Q: What chemical problem does this site on a bacterial YwqK family antitoxin pose?

A: It mixes exposed aromatic rings with lysines and arginines, largely on strands and loops. An antibody Fv has to cover greasy surface while accommodating charged and polar groups. All structures and binding effects here are computed predictions and may be mistaken.

Q: These are the sequences, each chain numbered sequentially rather than by an antibody scheme.

Target: MRYTFLMAISLLGAGCSHNDLSEEFNEESSEFVSLNQLQNRGIDGYYVLETDSPYNGEVIDYYENNQIKYRVQIESGFKEGLWISWHQNGQKKNEGNYSNGAKDGLWSHWYKNGNKSNERNWNKGKPHGSVIEWYGNGQRYLEQNFKNGKYDGVFIRWHENGQMMSKVKYQNDQIVEGSENYWNSKGESVDSAAKAIF

Starting Fv: VH: QVQLQQSGPEVVKPGASVKMSCKASGYAFSNDDMHWVRQKPGQGLDWIGYIDFDLGKADYDEKFKGKATLTSDTSTSTAYMELSSLRSEDTAVYYCARRGSFFYFGWLFEYWGQGTLVTVSS VL: DIVMTQSPDSLAVSLGERVTMNCKSSQSLYDSKNKVNLLAWYQQKPGQSPKLLIYWASRRASGVPDRFSGSGSGTDFTLTISSVQAEDVAVYYCQQIYKGATFGGGTKLEIK

The two are predicted to dock like this:
Amino acid sequence: MRYTFLMAISLLGAGCSHNDLSEEFNEESSEFVSLNQLQNRGIDGYYVLETDSPYNGEVIDYYENNQIKYRVQIESGFKEGLWISWHQNGQKKNEGNYSNGAKDGLWSHWYKNGNKSNERNWNKGKPHGSVIEWYGNGQRYLEQNFKNGKYDGVFIRWHENGQMMSKVKYQNDQIVEGSENYWNSKGESVDSAAKAIF
Amino acid sequence: QVQLQQSGPEVVKPGASVKMSCKASGYAFSNDDMHWVRQKPGQGLDWIGYIDFDLGKADYDEKFKGKATLTSDTSTSTAYMELSSLRSEDTAVYYCARRGSFFYFGWLFEYWGQGTLVTVSS
Amino acid sequence: DIVMTQSPDSLAVSLGERVTMNCKSSQSLYDSKNKVNLLAWYQQKPGQSPKLLIYWASRRASGVPDRFSGSGSGTDFTLTISSVQAEDVAVYYCQQIYKGATFGGGTKLEIK
Repeated sequence: MRYTFLMAISLLGAGCSHNDLSEEFNEESSEFVSLNQLQNRGIDGYYVLETDSPYNGEVIDYYENNQIKYRVQIESGFKEGLWISWHQNGQKKNEGNYSNGAKDGLWSHWYKNGNKSNERNWNKGKPHGSVIEWYGNGQRYLEQNFKNGKYDGVFIRWHENGQMMSKVKYQNDQIVEGSENYWNSKGESVDSAAKAIF
Repeated sequence: QVQLQQSGPEVVKPGASVKMSCKASGYAFSNDDMHWVRQKPGQGLDWIGYIDFDLGKADYDEKFKGKATLTSDTSTSTAYMELSSLRSEDTAVYYCARRGSFFYFGWLFEYWGQGTLVTVSS
Repeated sequence: DIVMTQSPDSLAVSLGERVTMNCKSSQSLYDSKNKVNLLAWYQQKPGQSPKLLIYWASRRASGVPDRFSGSGSGTDFTLTISSVQAEDVAVYYCQQIYKGATFGGGTKLEIK
């Protein structure tokens, strides 16, 4: 027995005089549409081939072992709202939000062992704010900073032992003159990125 | 910063299959799709299809259905195209291409691989 | 299906000349939602991959010299090179992005 749930949230507004959103028995509208009956038209996003309509519904996929792989809503042909995916072992793989087909806000990603692998901030499909990546052992690997898709702020890399490898400041995709600092894995200051790798 | 590195040229006989790769580097990982384009010798550009990296869903131009199979490996940021039952008219350069982050609607290809030459000799 | 027709197939000009080339679509490429024409132009130099020149009919892509400009709307579009340079020897393709992606047949530019 399958149970589809639809909730209308558009009534939550100023003053909190919203109607109850607990319409609990709605069925998922896309439950029986196979993924191969959707086609991306580009500007219109995904549509249902037979109906020539923009798709509205959930997309769920599974690994061969029947573990859920991901789920996301598609609204008027575009990914919308919460994206969740899992590794084949059932651990969360990544999580974030789409807005009108574009990644928006914070996106988190994890290794199979459950340690965080990266966090990325998006403004409607463009990197914006920080990007942080970790080694599998939990040590920081990388920090980048963006403003509307361009490097803006510090760009830091670490050695796997936790020692800082480089720190460079960007402004509008350009390195700020005199901002480059490099260290080798022993923590010694060096004068180039190439020497810092060692 | 974004680079698309394609696998090397292939020389194959009629009836064979070939699988080529396109590895993305830089922050192009923000884009959810990879597109493929064929260019026969001395001819123009033919869109083959695309693959959505997140959904794992591929879509094809009608004339490439059954000829091309698109797959991806998100752990290595690599897209693959397999061409089956090759004939001499399949001799072409095959490009991977990707949208830029500024082009959130429509398929504007800001980034292109260097191309993979496939030669099918009879 | 949207058919893209480019003209001329080829042209040869002297350095410094102004060049125009045309692209016609079988239907309007104007998108009223975004208020842009969904057409792009690409340059492909000999032995190289295509390079995006113009998007949304009239906007220059990053790093494209000012001598390149795009114009037109609806079904008729023009790429103009105001003063042709030696490095502009290439084939130029238009592309519709209104419904999928379809390229025109190309216009080959040569220097006399």

The first round is VH D32T + VH D52A + VL I97Q. VH Asp32 bonds to target Tyr98 and Lys103, VH Asp52 to Tyr46 and Lys79, and VL Ile97 grazes Ile43. What happens?

A: Predicted binding is much weaker, with no reliable pose. Removing two salt bridges is a plausible cause, though the three mutations cannot be separated. The starting design remains the parent.

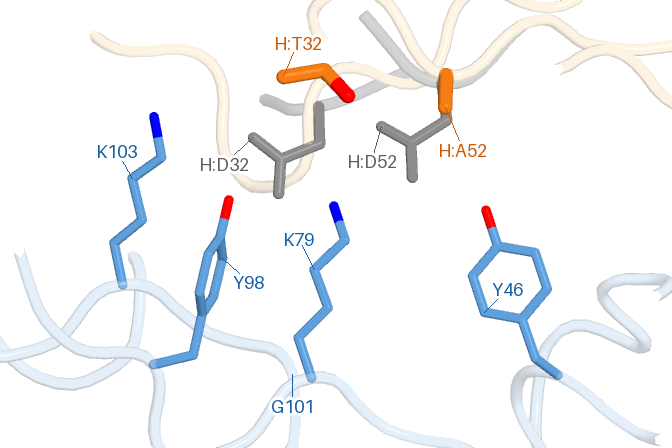
VH D32T + VH D52A on the parent's pose near target Tyr46, Lys79, Tyr98 and Lys103, with old side chains gray, new ones orange and target residues blue. Here and below, any dashes link polar atoms that lie close in one sampled model; some don't hold up in repeat predictions, and the text doesn't count them.

Q: Next is VH Y50Q + VH D52S + VL K99E. Besides Asp52's bonds, VH Tyr50 touches target Asn40 and hydrogen-bonds to Tyr46, and VL Lys99 sits near the like-charged Arg41.

A: Again predicted binding is far weaker and the placement uncertain. Both rounds remove VH Asp52, which suggests that its carboxylate matters without proving it.

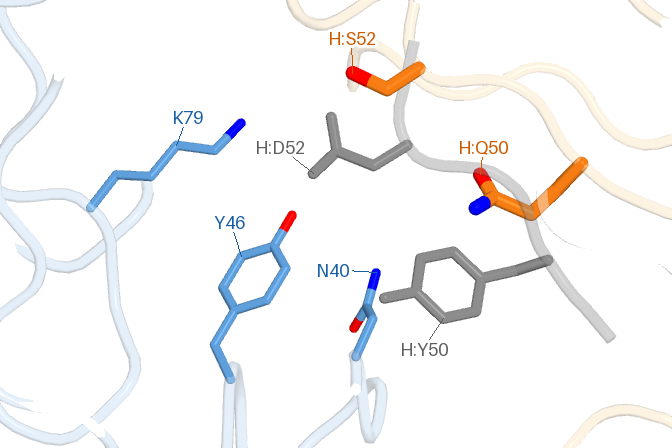
VH Y50Q + VH D52S beside target Asn40, Tyr46 and Lys79.

Q: What about VH F102R, where the phenylalanine rests against target Lys126?

A: It makes predicted binding much weaker, and no dependable pose emerges. A positive charge beside that lysine is probably repelled.

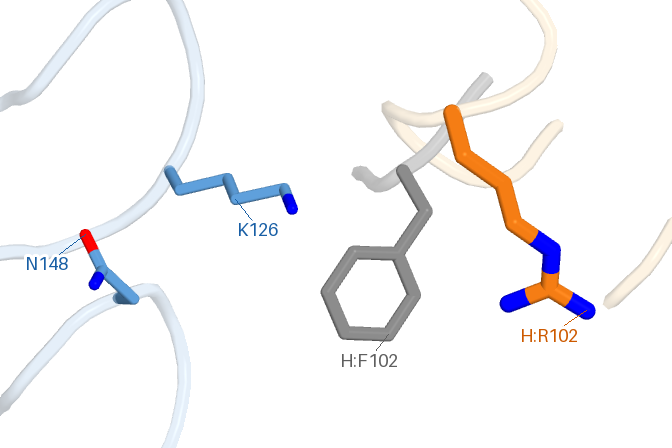
VH F102R near target Lys126 and Asn148.

Q: And VH L55W + VH G106V? Leu55 nestles among target Tyr46, Tyr70, Lys79 and Trp83, its backbone bonded to Tyr70, while Gly106 skims Gly42 and Ile43.

A: Predicted binding is far weaker. The Fv sits differently: Trp55 also reaches target Leu35, Val59 and Val72 but lacks the Tyr70 hydrogen bond, and Val106 has no lasting contact. Added bulk at either position may force the move.

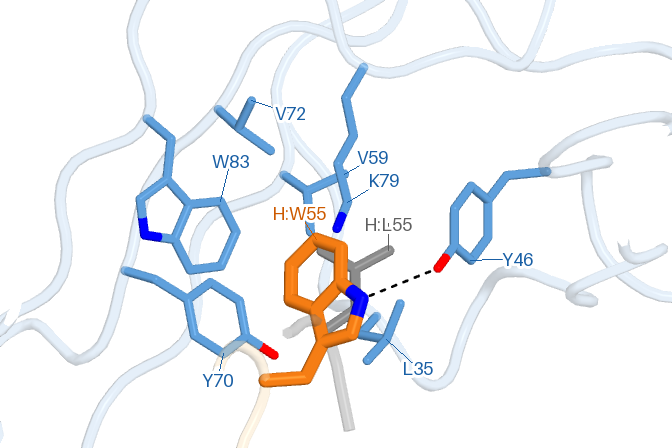
VH L55W among target Tyr46, Tyr70, Lys79 and Trp83.

Q: Now VH F102T + VL G100L. Phe102 lies on target Lys126, and Gly100 shares a backbone hydrogen bond with Arg41.

A: Predicted binding is stronger, so this becomes the parent. VL Leu100 keeps that bond and adds packing on Arg41, plausibly along its hydrocarbon stem. VH Thr102 makes no consistent contact, VH Asp32 loses its salt bridge, and VH Tyr27 loses its bond to target Gly149. Either mutation could carry the gain.

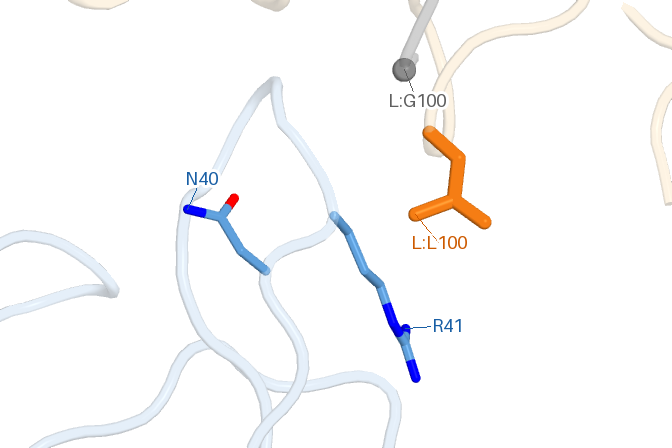
VL G100L beside target Asn40 and Arg41.

Q: How does VH L55F + VH W107I fare? Leu55 occupies its aromatic pocket, and Trp107 covers target Asn40, Arg41 and Gly42.

A: Much weaker predicted binding follows. The pose shifts, Ile107 falls out of contact, and although Phe55 reaches more of the pocket, VH Asp52 and Lys57 lose hydrogen bonds. Isoleucine may be too small to replace the tryptophan's flat face.

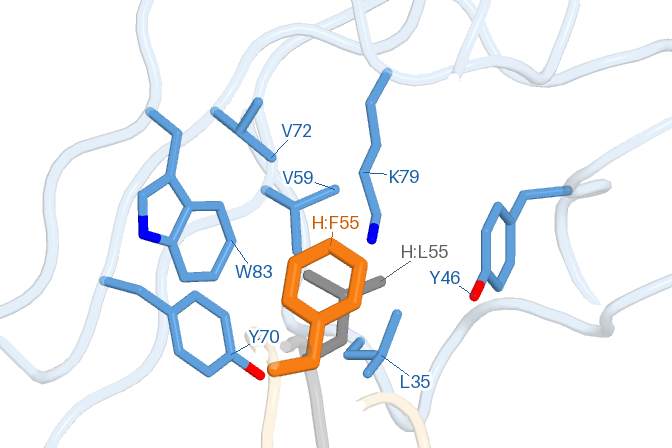
VH L55F among target Leu35, Tyr46, Tyr70 and Trp83.

Q: What of VH F29H + VH L55F + VH F103L? Leu55 is as before, Phe29 brushes target Trp122, and Phe103 has no regular partner.

A: Predicted binding is about unchanged, and the parent stays. His29 brushes target Arg120, Leu103 stays free, and Phe55 packs more widely while the same hydrogen bonds vanish. Phenylalanine thus seems tolerable at 55, pointing to W107I as the previous round's likelier problem.

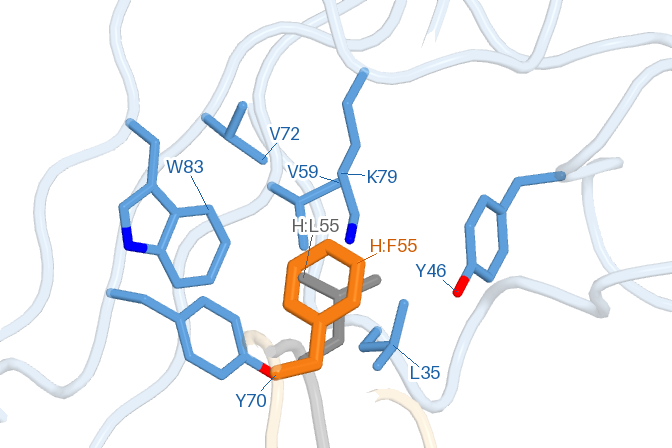
VH L55F with target Tyr46, Val59, Tyr70 and Trp83.

Q: Then VH D33G, at an aspartate that only just reaches target Asn40?

A: This gives stronger predicted binding and is kept. Gly33 holds no contact, while VH Asp59 gains packing on target Asn40 and VH Ser30 leaves Trp122. Perhaps dropping a poorly paired charge helps, but the contacts do not settle it.

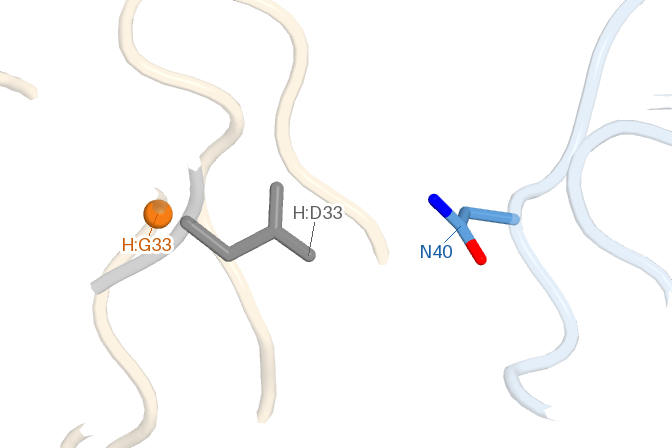
VH D33G near target Asn40.

Q: VH S101D replaces a serine lightly touching target Lys124, Gly125 and Lys126. The result?

A: Predicted binding hardly moves, so serine stays. Asp101 leans on Lys126 without forming a salt bridge; a nearby opposite charge is apparently not enough.

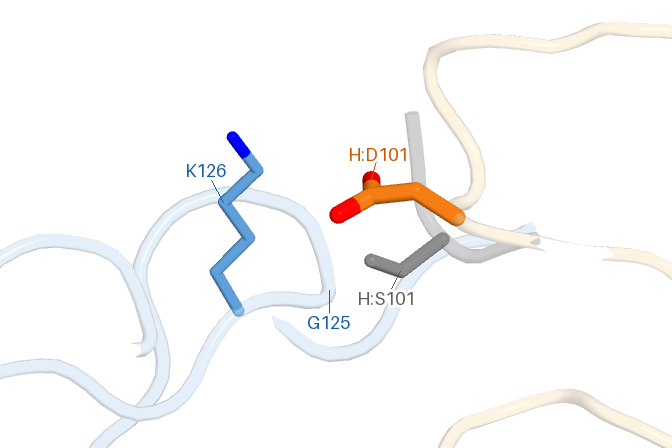
VH S101D beside target Gly125 and Lys126.

Q: Consider VH A28F + VH N31D + VH D32Y. Ala28 grazes target Trp122, Asn31 grazes Lys103, and Asp32 by now has no stable contact.

A: Predicted binding is stronger, and all three carry forward. In a shifted pose, Phe28 packs against target His109, Asn118 and Arg120, Asp31 salt-bridges Arg120 and touches Trp122, and Tyr32 skims Trp122 and Pro127. VH Asp54 trades Lys79 for Lys103, and VH Arg99 bonds to the Gly125 backbone. The ring and acid plausibly suit both the stem and the charge of Arg120.

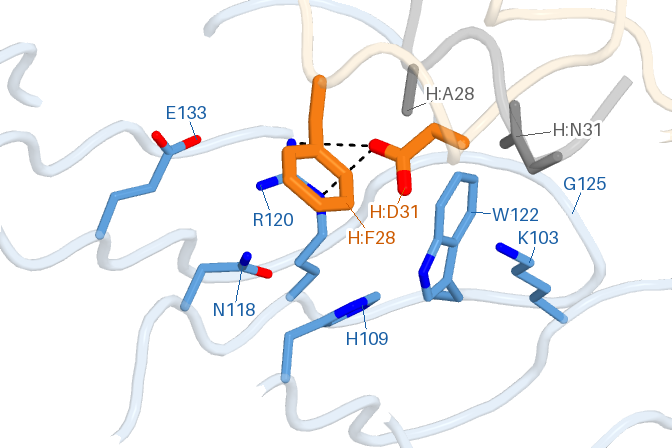
VH A28F + VH N31D near target His109, Asn118, Arg120 and Trp122.

Q: What about the reversions VH F28A + VH T102F? Phe28 covers that patch, and Thr102 now contacts target Gly149 and Lys150.

A: The pair makes predicted binding far weaker. Ala28 retains only Arg120, Phe102 moves to Lys126 and Asn148, and VH Arg99 and Ser101 lose hydrogen bonds to the target backbone. Both reversions may contribute.

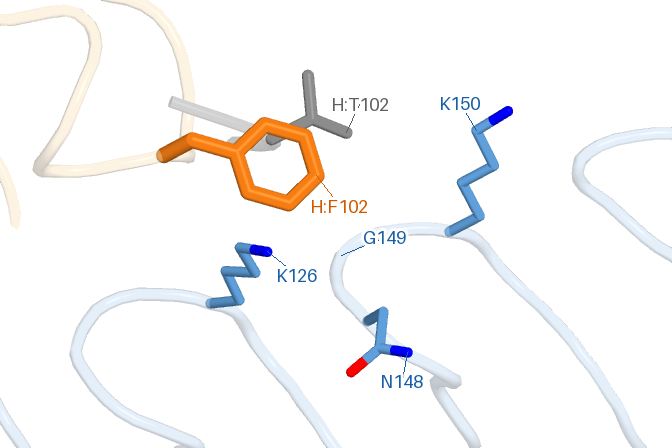
VH T102F near target Lys126, Asn148, Gly149 and Lys150.

Q: And VH F28I alone, replacing the ring on target His109, Asn118 and Arg120?

A: Predicted binding is weaker, so Phe28 remains. Isoleucine, like alanine, packs only against Arg120, suggesting that the patch needs the ring's reach as well as greasiness.

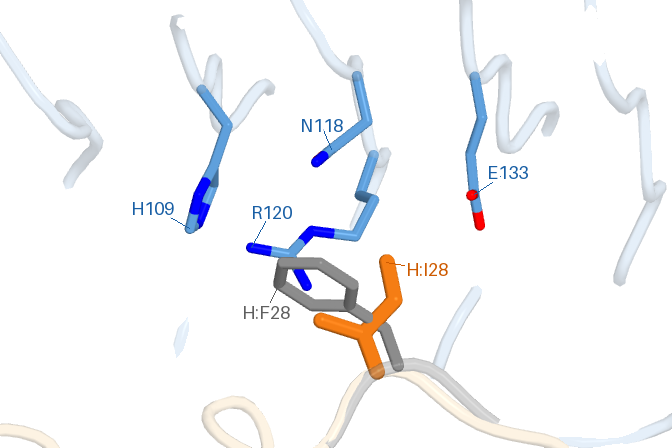
VH F28I facing target His109, Asn118 and Arg120.

Q: VL I97A changes a residue in faint contact with target Ile43. What follows?

A: Stronger predicted binding makes this the new parent. Ala97 still only grazes Ile43, but VL Asp31 now packs against it. The smaller side chain may let neighboring loops settle.

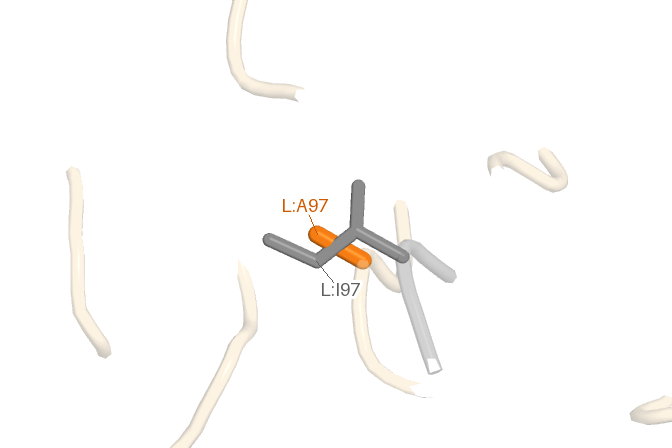
VL I97A, with no target residue close enough to draw.

Q: What does VH F103G do, given that the ring just skims target Lys126?

A: Predicted binding comes out weaker. Gly103 has no lasting contact, and although VL Tyr98 gains target Ile43, VH Trp107 leaves Gly42 and VL Leu100 leaves Arg41. Since leucine seemed tolerated earlier, a sizable side chain may support the loop's shape.

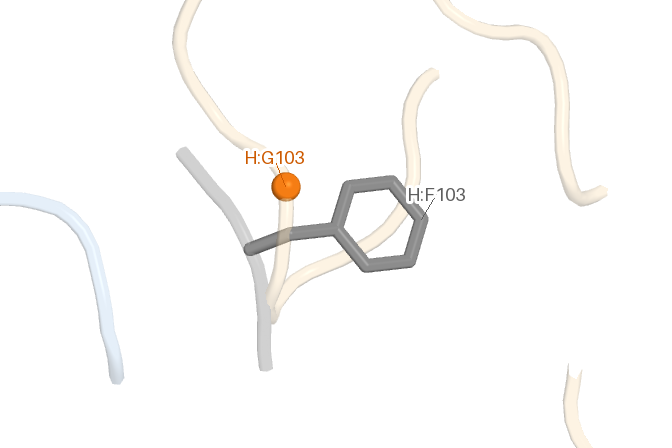
VH F103G, with no target residue within drawing range.

Q: Next, VH D54E. The aspartate touches target Trp83, hydrogen-bonds to Tyr98 and salt-bridges Lys103.

A: There is no appreciable change in predicted binding, and Asp54 stays. Glutamate keeps those partners and adds Lys79, but VH Phe28 slips off His109 and VH Ser101 loses its bond to Gly149. Gains and losses may cancel.

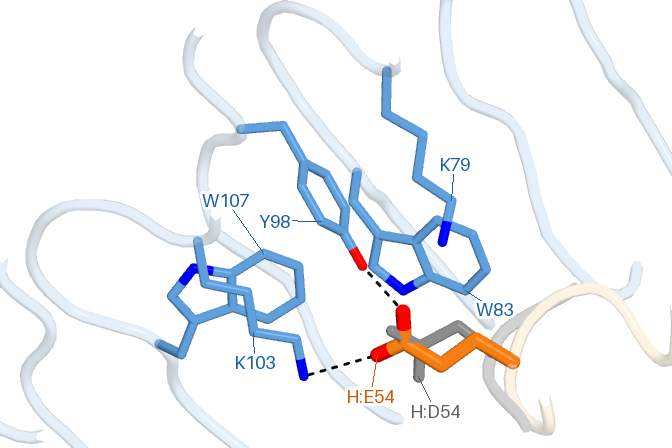
VH D54E among target Lys79, Trp83, Tyr98 and Lys103.

Q: And VH D54R, at the same aspartate with the same partners?

A: Predicted binding is much weaker, without a trustworthy pose. Arginine probably meets repulsion from target Lys79 and Lys103, where either acid is accommodated.

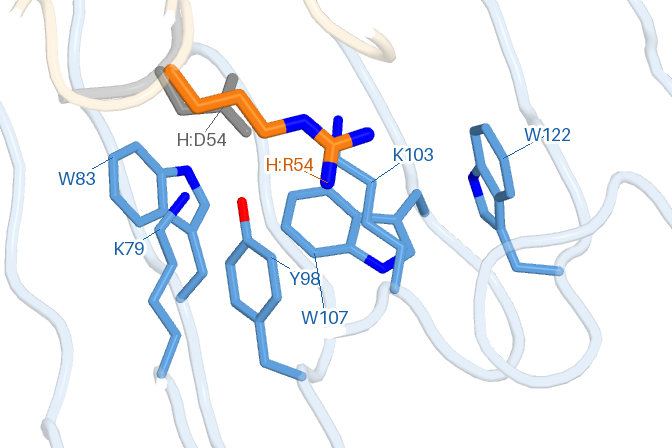
VH D54R on the parent's pose near target Lys79, Trp83, Tyr98 and Lys103.

Q: Which design is best overall?

A: The one carrying VH A28F + N31D + D32Y + D33G + F102T and VL I97A + G100L. Its predicted binding is far stronger than the start's, with a confidently modelled interface.

Final Fv: VH: QVQLQQSGPEVVKPGASVKMSCKASGYFFSDYGMHWVRQKPGQGLDWIGYIDFDLGKADYDEKFKGKATLTSDTSTSTAYMELSSLRSEDTAVYYCARRGSTFYFGWLFEYWGQGTLVTVSS VL: DIVMTQSPDSLAVSLGERVTMNCKSSQSLYDSKNKVNLLAWYQQKPGQSPKLLIYWASRRASGVPDRFSGSGSGTDFTLTISSVQAEDVAVYYCQQAYKLATFGGGTKLEIK

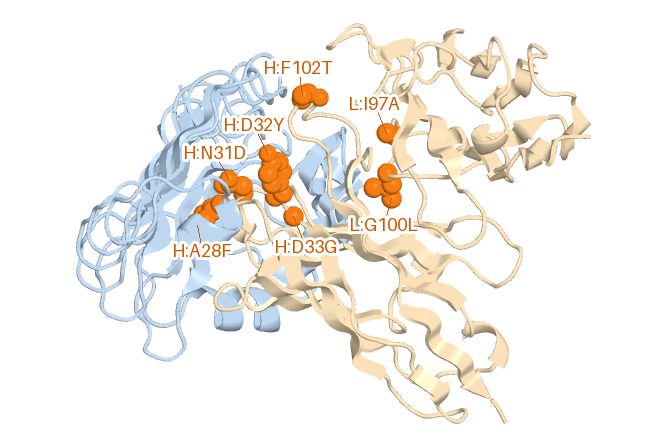
The final complex, target pale blue and binder pale orange, with side chains that differ from the start as orange spheres.

Q: What does this target want from a binder?

A: The predictions favor acids facing its positive charges: VH Asp31 at Arg120, Asp52 at Lys79, and aspartate or glutamate at VH 54 by Lys103. They favor a ring at VH 28 over His109, Asn118 and Arg120, leucine or possibly phenylalanine at VH 55 in the aromatic pocket, and VH Trp107 with VL Leu100 along target Asn40 to Gly42. VH Lys57, Asp59, Arg99 and Ser101 supply hydrogen bonds to the target backbone.

Small residues are favored at VH 33 and VL 97, and threonine sits well at VH 102. The predictions argue against arginine at VH 54 or 102, glycine at VH 103 and shrinking VH 28, and less certainly against losing VH Asp52 or Trp107 or enlarging VH 55 and 106 together.